Mutating an antibody Fv against nitrogen regulatory protein P-II

The target is nitrogen regulatory protein P-II from Mycobacterium tuberculosis: MKLITAIVKPFTLDDVKTSLEDAGVLGMTVSEIQGYGRQKGHTEVYRGAEYSVDFVPKVRIEVVVDDSIVDKVVDSIVRAARTGKIGDGKVWVSPVDTIVRVRTGERGHDAL

The starting Fv, numbered sequentially along each chain, is: VH: EVTLKESGPALVKPTQTLTLTCTFSGFSLSKLFVSVGWIRQPPGKALEWLANINYSDKKYYNPSLKNRLTISKDTSKNQVVLTMTNMDPVDTATYYCARTYLVIDDVWGQGTMVTVSS VL: DIQMTQSPSSLSASVGDRVTITCLASEDIDDYLAWYQQKPGKAPKLLIYAADKLQSGVPSRFSGSGSGTDYTLTISSLQPEDFATYYCQQLYRYPATFGGGTKVEIK

Predicted structure:
């Protein structure tokens, strides 16, 4: 089992959701978050300029999937969220040792 | 159909507090990624963003006016209220409320004209 | 605050002309940009979101382009109903600032 986490621009969420549903993802969680904004050509540093690099609205998407479809799901997210520009976001994959469906107590693959 | 309507006094005296109500229908402010905001426009001038309140009760204010503004919501009445203290003739403007979804101001009210004069 | 500099402040054009309005952000706003049309006495209407995406129900003669700090609204063939003032707005960081507006007059 793997956890796929994606940070994307808010206005791409509906496209990403549709792409995940088409890939057979049945459930996902989304949250509104604030990320550090990157400016094209920004030379990271300090000072008031660093402190004025304010948070930018982003959306975090989380899905737990079987190992067999991880690459398919990652590709679906990336394709739907890509604009080709800096700030398109990131997708990463983490292992999930145990998953349990709260309603039924089903474990592992059956909890999906 | 999504609609928003602004209501409040048409005339306010200098130093008084303005209270504006946005009443909306066709959506819920408890829905994820939804917020309602206020924007004003002085006669013949550009739009100026004032404040937003989102589904989780987070509030955002224009820093140049933050000491004068308070935004609140009553989700059960589908209302958002803006209060602006210490009104001045330069605050004469049309005040709009708008729905924001995924950071986009996609539906606007008709606006209400507020005149500040003696 | 992110300043939005919109140009020109006004223009006159004939029906059928191609009209271009520009918006310059004081820092990279990464396509967090919307364009609005406002007719006299009316509320603004969303035309373009995400810099280049056309809002539902908006005529295809409207298009948006640009990236980074430089953004453009284009009306490919100006129509009489396009007499209005146009505003850009950045949505990258609060305060969500607007450009100064471009008044389009049709001769």
């Amino acid at each position: 089992m793997k956890l796929i986490t994606a940070i994307v621009k808010p206005f791409t969420l509906d496209d990403v959701k549709t792409s995940l549903e088409d890939a057979g993802v049945l459930g996902m969680t989304v949250s509104e978050i604030q990320g550090y904004g990157r400016q094209k050509g920004h030379t990271e540093v300090y000072r008031g300029a660093e402190y004025s690099v304010d948070f930018v609205p982003k959306v975090r998407i989380e899905v737990v999937v079987d190992d067999s479809i991880v690459d398919k799901v990652v590709d679906s997210i990336v394709r739907a969220a890509r604009t080709g520009k800096i700030g398109d976001g990131k997708v990463w994959v983490s292992p999930v040792d145990t998953i349990v469906r709260v309603r039924t107590g089903e474990r592992g693959h059956d909890a999906l | 159909e999504v609609t928003l309507k602004e209501s409040g006094p048409a005339l306010v005296k200098p130093t008084q507090t303005l209270t504006l109500t946005c009443t909306f229908s066709g959506f819920s402010l408890s829905k994820l990624f939804v917020s309602v905001g206020w924007i004003r426009q002085p006669p013949g001038k550009a739009l100026e963003w004032l404040a937003n309140i989102n589904y989780s009760d987070k509030k955002y204010y224009n820093p140049s006016l933050k000491n004068r503004l308070t935004i609140s919501k009553d989700t059960s009445k589908n209302q958002v209220v803006l209060t602006m203290t210490n009104m001045d003739p330069v605050d004469t403007a049309t005040y709009y409320c708008a729905r924001t979804y995924l950071v986009i101001d996609d539906v606007w009210g008709q606006g209400t004209m507020v005149t500040v004069s003696s | 605050d992110i300043q939005m500099t919109q140009s020109p402040s006004s223009l006159s054009a004939s029906v059928g002309d191609r009209v271009t309005i520009t918006c310059l952000a004081s820092e990279d706003i990464d396509d967090y940009l919307a364009w609005y049309q406002q007719k006299p006495g009316k509320a603004p209407k969303l035309l373009i979101y995400a810099a280049d995406k056309l809002q539902s129900g908006v005529p295809s003669r409207f298009s948006g382009s640009g990236s980074g700090t430089d953004y453009t609204l284009t009306i490919s063939s100006l129509q009489p109903e396009d007499f209005a003032t146009y505003y850009c707005q950045q949505l990258y960081r609060y305060p969500a600032t607007f450009g100064g507006g471009t008044k389009v007059e049709i001769k």

None of these binders has been made or assayed, and all structures and binding effects are predictions.

Round 1. With H:L32M and H:V103Y in the heavy chain and L:Y92I in the light chain, predicted affinity rises. In CDR-H1, methionine lies against target residues V30 and S31 (target residues carry no prefix), where leucine only grazed V30. In CDR-H3, tyrosine keeps valine's contacts with P10 and P57 and reaches far enough to hydrogen-bond to E32. In CDR-L3, the smaller isoleucine still meets V56. Although L:D30 lets go of K9, the three mutations together pay off, and this design becomes the parent.

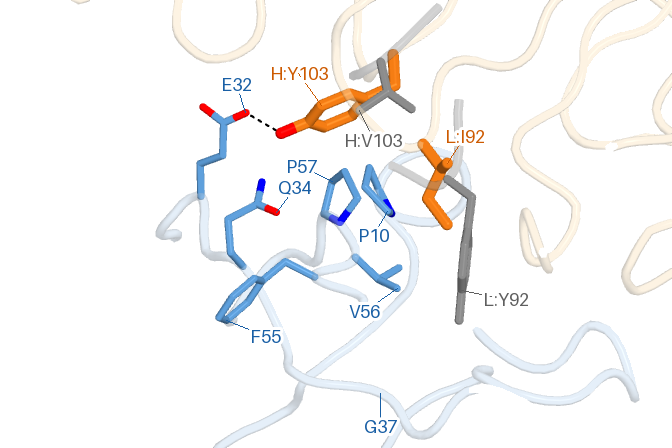
H:V103Y and L:Y92I near P10, E32, V56 and P57, with old side chains gray, new ones orange and target residues blue. These views use one predicted model apiece and draw its polar contacts as dashes; the text counts only contacts that most of the models share.

Round 2. The pair H:F33N and H:Y103M is inferior by the score. H:F33, in CDR-H1, covers a hydrophobic patch of L13, V30 and V59 beside E32, whereas polar asparagine engages only E32. Methionine holds both prolines but loses the hydrogen bond to E32. Either missing ring could be responsible.

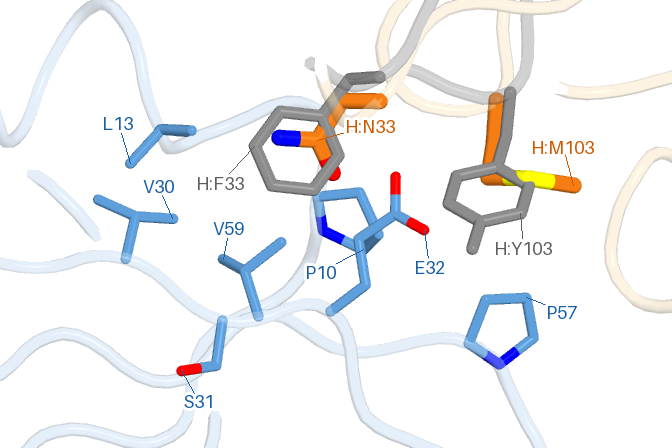
H:F33N and H:Y103M with P10, L13, V30, E32, P57 and V59.

Round 3. H:Y103W leaves predicted affinity about level, and the parent stays. Tryptophan covers P10 and P57 and rests against E32 without hydrogen-bonding to it. This suggests that a broad aromatic surface can stand in for that bond.

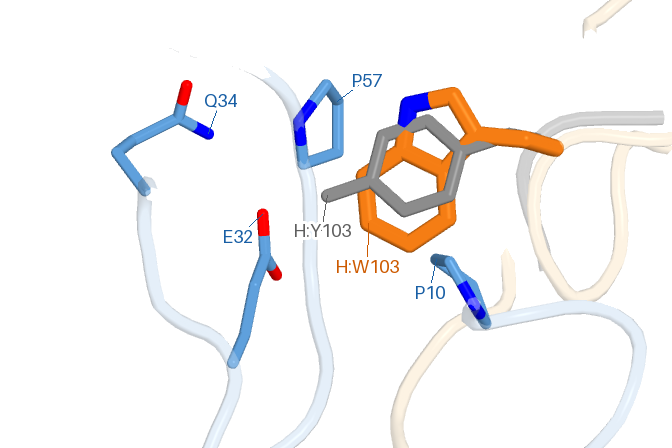
H:Y103W beside P10, E32, Q34 and P57.

Round 4. A design with H:Y103G, L:L91Y and L:I92Y is expected to be a far weaker binder. Glycine removes the ring on the prolines, while CDR-L3 gains two bulky rings, one where L:L91 had no consistent contact. The variant cannot be placed reliably on the target, so its contacts offer no explanation.

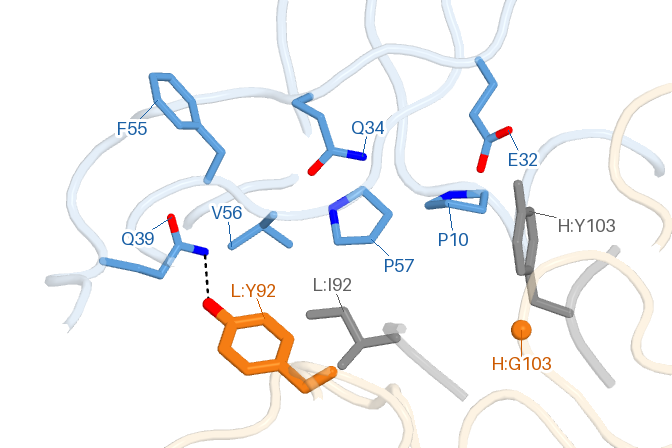
L:I92Y and H:Y103G, shown with P10, E32, V56 and P57.

Round 5. L:Y32S, in CDR-L1, makes little difference to the score and is not kept. Tyrosine touches P10, F11, V56 and P57 and hydrogen-bonds to the P57 backbone, and serine retains none of this. New contacts, including a salt bridge from L:D31 to K9, may compensate, but a well-connected residue is evidently not always essential.

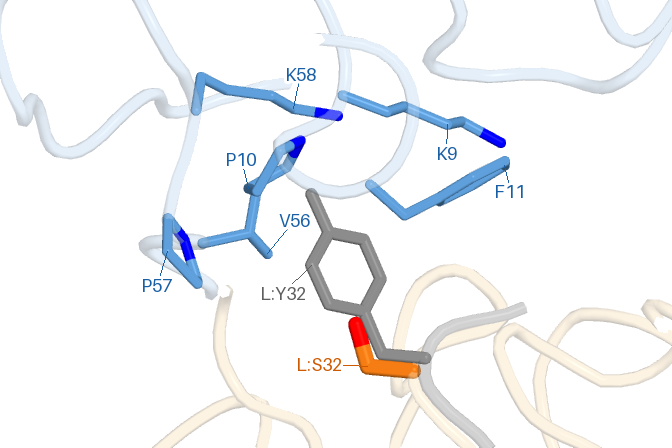
L:Y32S among K9, P10, F11, V56 and P57.

Round 6. With H:L102F, L:I92M and L:R93K, predicted affinity falls sharply. Phenylalanine in CDR-H3 still meets P10 and L13, methionine adds Q39 to its V56 contact, and lysine keeps the D54 salt bridge while losing arginine's bond to the F55 backbone. H:Y101 also loses its bond to D14. The larger ring may fit poorly against the target helix, but the contacts single out no cause.

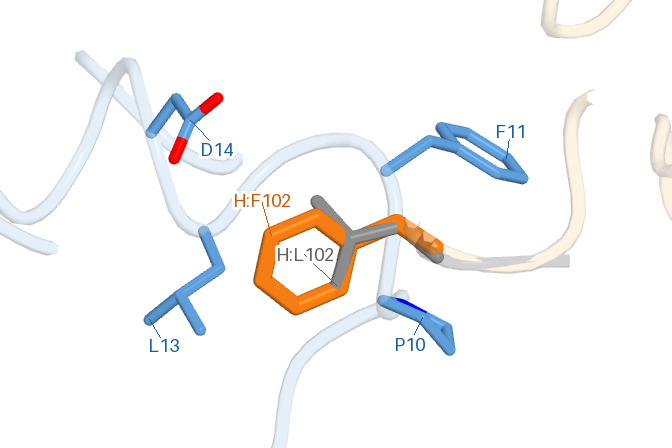
H:L102F with P10, F11, L13 and D14.

Round 7. H:Y103S is expected to give a weaker binder. Serine only brushes P10 and P57 and makes no bond to E32, and the nearby bond from H:Y101 to D14 goes too. A hydroxyl seems of little use here without a ring to carry it outward and cover the prolines.

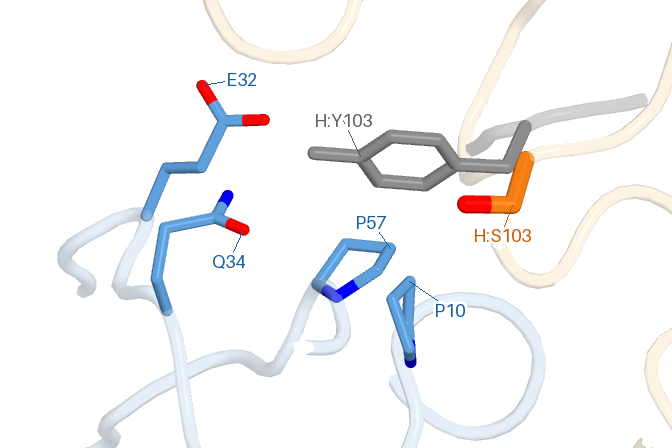
H:Y103S alongside P10, E32, Q34 and P57.

Round 8. H:L102K is inferior by the score. Lysine maintains leucine's contacts with P10 and L13 and adds a salt bridge to D14, while H:Y101 loses its bond to that aspartate. D14 thus merely changes partners, and the bridge probably fails to repay the cost of stripping water from a charge beside hydrophobic residues.

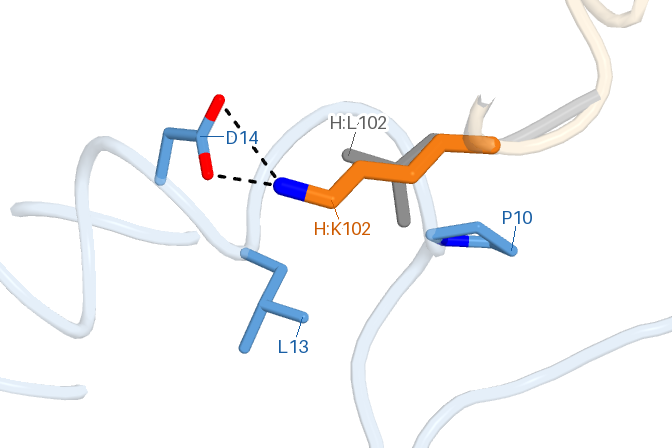
H:L102K next to P10, L13 and D14.

Round 9. Combining H:K58T, L:D30S and L:I92Y makes predicted affinity fall steeply. Position H:58, in CDR-H2, has no lasting contact with either side chain. L:S30 makes a backbone hydrogen bond with K9, where aspartate skimmed V56. Tyrosine at L:92 still meets V56, but L:Y32 loses V56 and L:R93 loses its bond to F55, which may reflect crowding.

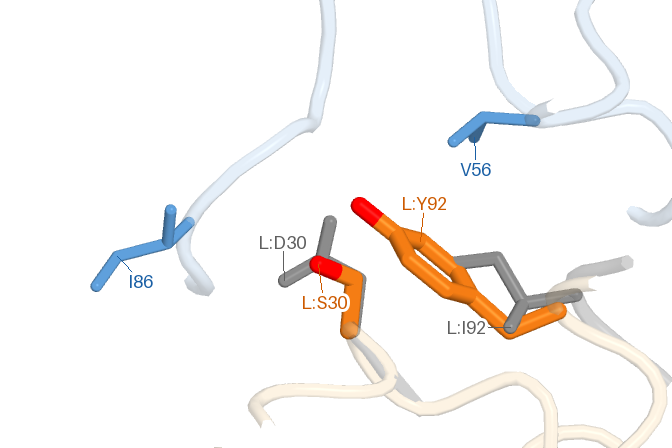
L:I92Y and L:D30S with V56 and I86, the old binder superimposed on the new pose.

Round 10. The lone reversion H:Y103V is expected to be a weaker binder. Valine touches both prolines but cannot hydrogen-bond to E32, and the return of the salt bridge from L:D30 to K9 does not make up the difference. This isolates one part of round 1: in this parent, tyrosine contributes in its own right.

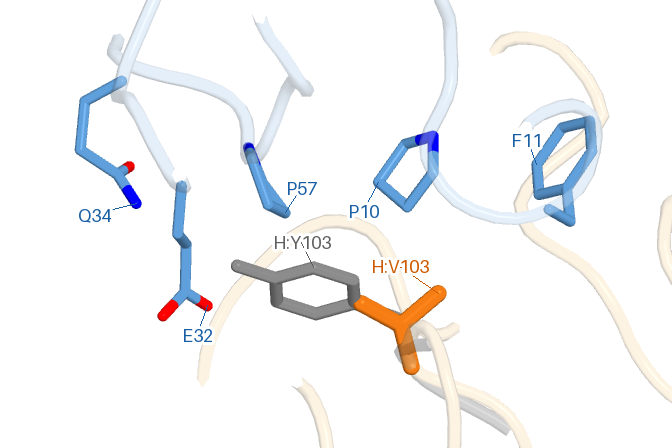
H:Y103V near P10, F11, E32 and P57.

Round 11. Together, H:M32L, H:Y103A and L:D30S are inferior by the score. Leucine gives up S31, and alanine holds only P10, leaving P57 and E32. Serine gains hydrogen bonds with K9 and Q39. Given rounds 7 and 10, the small side chain at H:103 is the likeliest liability.

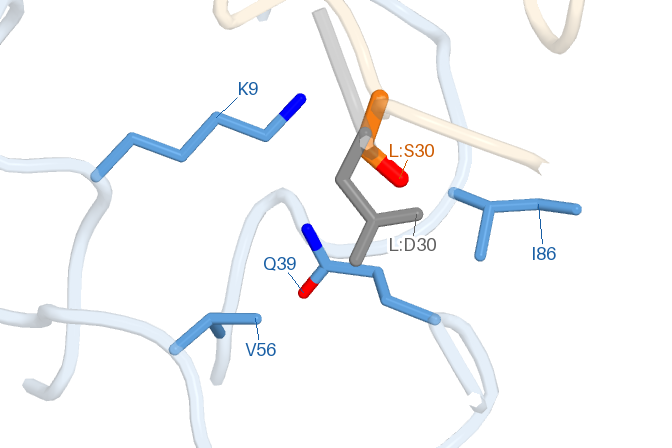
L:D30S with K9, Q39, V56 and I86.

Round 12. After L:I92L, predicted affinity is essentially unchanged, so the parent keeps isoleucine. Both isomers sit against V56, and the position of the branch appears to matter little for this hydrophobic contact.

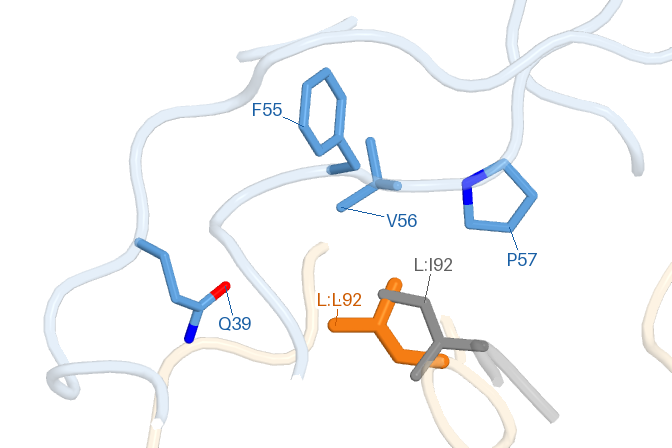
L:I92L beside Q39, F55, V56 and P57.

Round 13. The double reversion H:M32L and L:I92Y is far inferior by the score. Leucine again loses S31. Tyrosine keeps V56 and gains a hydrogen bond to Q39, but L:Y32 no longer lies against V56 and P57. Since H:Y103 is still present, at least one of the other round 1 mutations matters too.

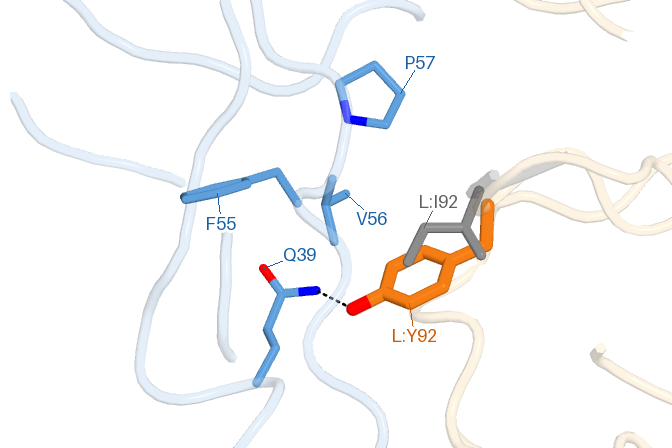
L:I92Y near Q39, F55, V56 and P57.

Round 14. With H:K58T and L:D30S, predicted affinity rises slightly, and both enter the parent. Serine in CDR-L1 trades aspartate's glancing contact with V56 for a hydrogen bond to Q39, while H:58 still has no regular partner. That bond is a plausible source of the gain, though the two mutations are not separated. Round 9 differs from this design only by L:I92Y, which ties that steep fall to the tyrosine.

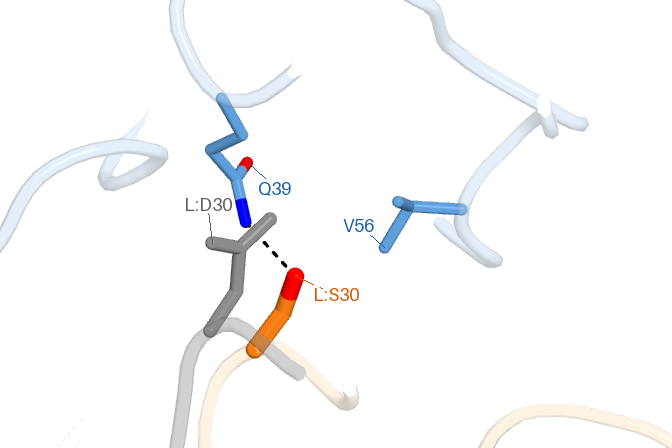
L:D30S with Q39 and V56.

Round 15. H:M32V, H:Y101R and L:I92V together score about the same as the parent and are not carried forward. H:V32 scarcely reaches V30 and loses S31, arginine replaces tyrosine's hydrogen bond to D14 with a salt bridge, and L:V92 keeps V56. Each may be tolerated, or gains and losses may cancel.

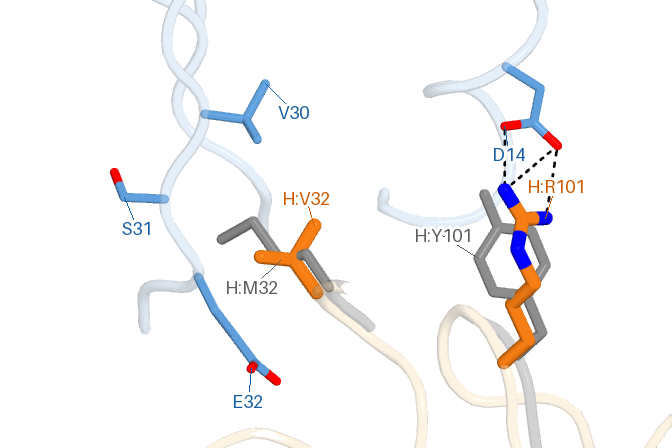
H:M32V and H:Y101R with D14, V30, S31 and E32.

Round 16. Pairing H:D105I with L:I92Y is expected to produce a weaker binder. Neither residue at H:105, in CDR-H3, engages the target consistently. Tyrosine adds a Q39 hydrogen bond to its V56 contact, and once more L:Y32 loses V56. That loss also occurs harmlessly in round 12, so it cannot be the whole explanation.

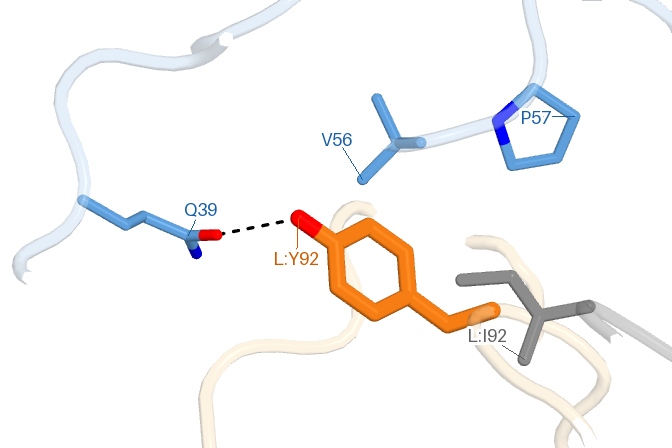
L:I92Y alongside Q39, V56 and P57.

Round 17. On making H:M32L, H:Y103I and L:S30D, predicted affinity falls. Leucine drops S31, isoleucine keeps the prolines without bonding to E32, and aspartate exchanges Q39 for a salt bridge with K9. The Fv also shifts on the target, and the bonds from H:Y55 to E32 and H:Y101 to D14 disappear. The result fits a preference for an aromatic H:103, without isolating it.

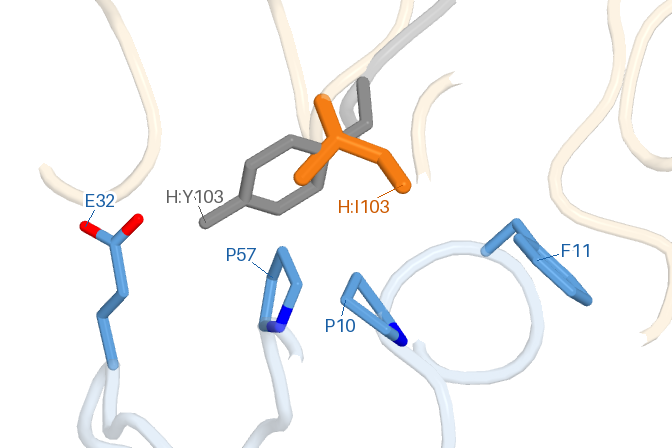
H:Y103I among P10, F11, E32 and P57.

Round 18. H:D105I alone is superior by the score and joins the parent. Neither aspartate nor isoleucine holds the target, and the only change is that L:R93 stops leaning on D54, so the contacts do not explain the gain. Removing the charge might favor a useful CDR-H3 conformation. In round 16, L:I92Y evidently outweighs this benefit.

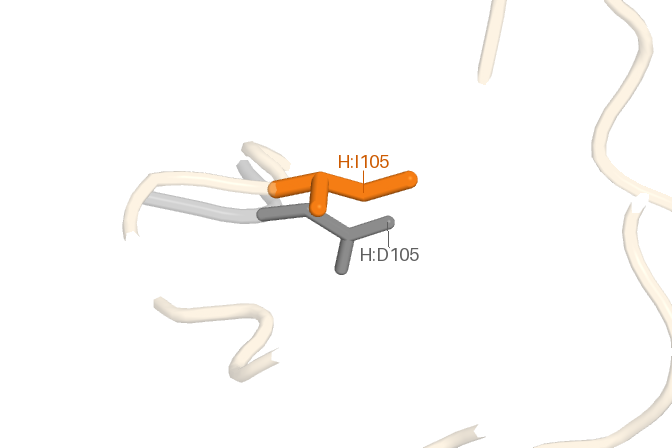
H:D105I, with no target residue near enough to draw.

Round 19. The triple mutant H:Y55R, H:L102V and H:I104Q is expected to be a much weaker binder. Despite its complementary charge, arginine in CDR-H2 fails to replace tyrosine's hydrogen bond to E32. The shorter valine keeps P10 but loses L13, and glutamine, like isoleucine, only skims F11. The lost E32 and L13 contacts are both plausible causes.

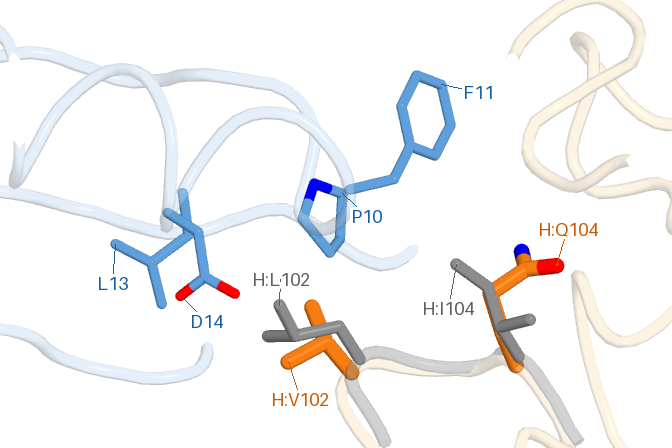
H:L102V and H:I104Q near P10, F11, L13 and D14.

The best design comes from round 18 and carries H:L32M, H:K58T, H:V103Y, H:D105I, L:D30S and L:Y92I. It is expected to be a far stronger binder than the start, with moderate confidence in the modelled interface. Its sequence is: VH: EVTLKESGPALVKPTQTLTLTCTFSGFSLSKMFVSVGWIRQPPGKALEWLANINYSDTKYYNPSLKNRLTISKDTSKNQVVLTMTNMDPVDTATYYCARTYLYIIDVWGQGTMVTVSS VL: DIQMTQSPSSLSASVGDRVTITCLASEDISDYLAWYQQKPGKAPKLLIYAADKLQSGVPSRFSGSGSGTDYTLTISSLQPEDFATYYCQQLIRYPATFGGGTKVEIK

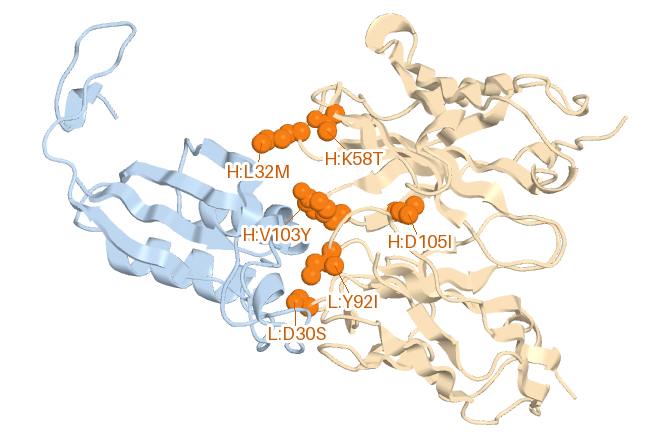
The final complex, with the target pale blue, the binder pale orange and side chains that differ from the start as orange spheres.

The predictions favor well-fitted hydrophobic contacts bordered by hydrogen bonds. At H:103 they prefer tyrosine or tryptophan, spanning P10 and P57 and reaching E32, over small or aliphatic residues. At L:92 the preference runs the other way: isoleucine, leucine or possibly valine suits V56, and tyrosine is best avoided. Leucine is favored over lysine at H:102, against P10 and L13. Combined mutations give less direct support for avoiding phenylalanine and valine there, for keeping H:F33 on its hydrophobic patch and H:Y55 on E32, and for offering D14 a tyrosine or arginine at H:101.

Around this core, isoleucine is preferred to aspartate at H:105, and L:S30 with H:T58 brings a slight gain. H:M32 extends the contact to S31, although its own contribution is never isolated, and L:Y32 can give way to serine. The salt bridges from L:D31 and L:D52 to K85 are not probed by mutation. An extra salt bridge or hydrogen bond is a poor guide on its own, since several variants gain one while their predicted affinity falls.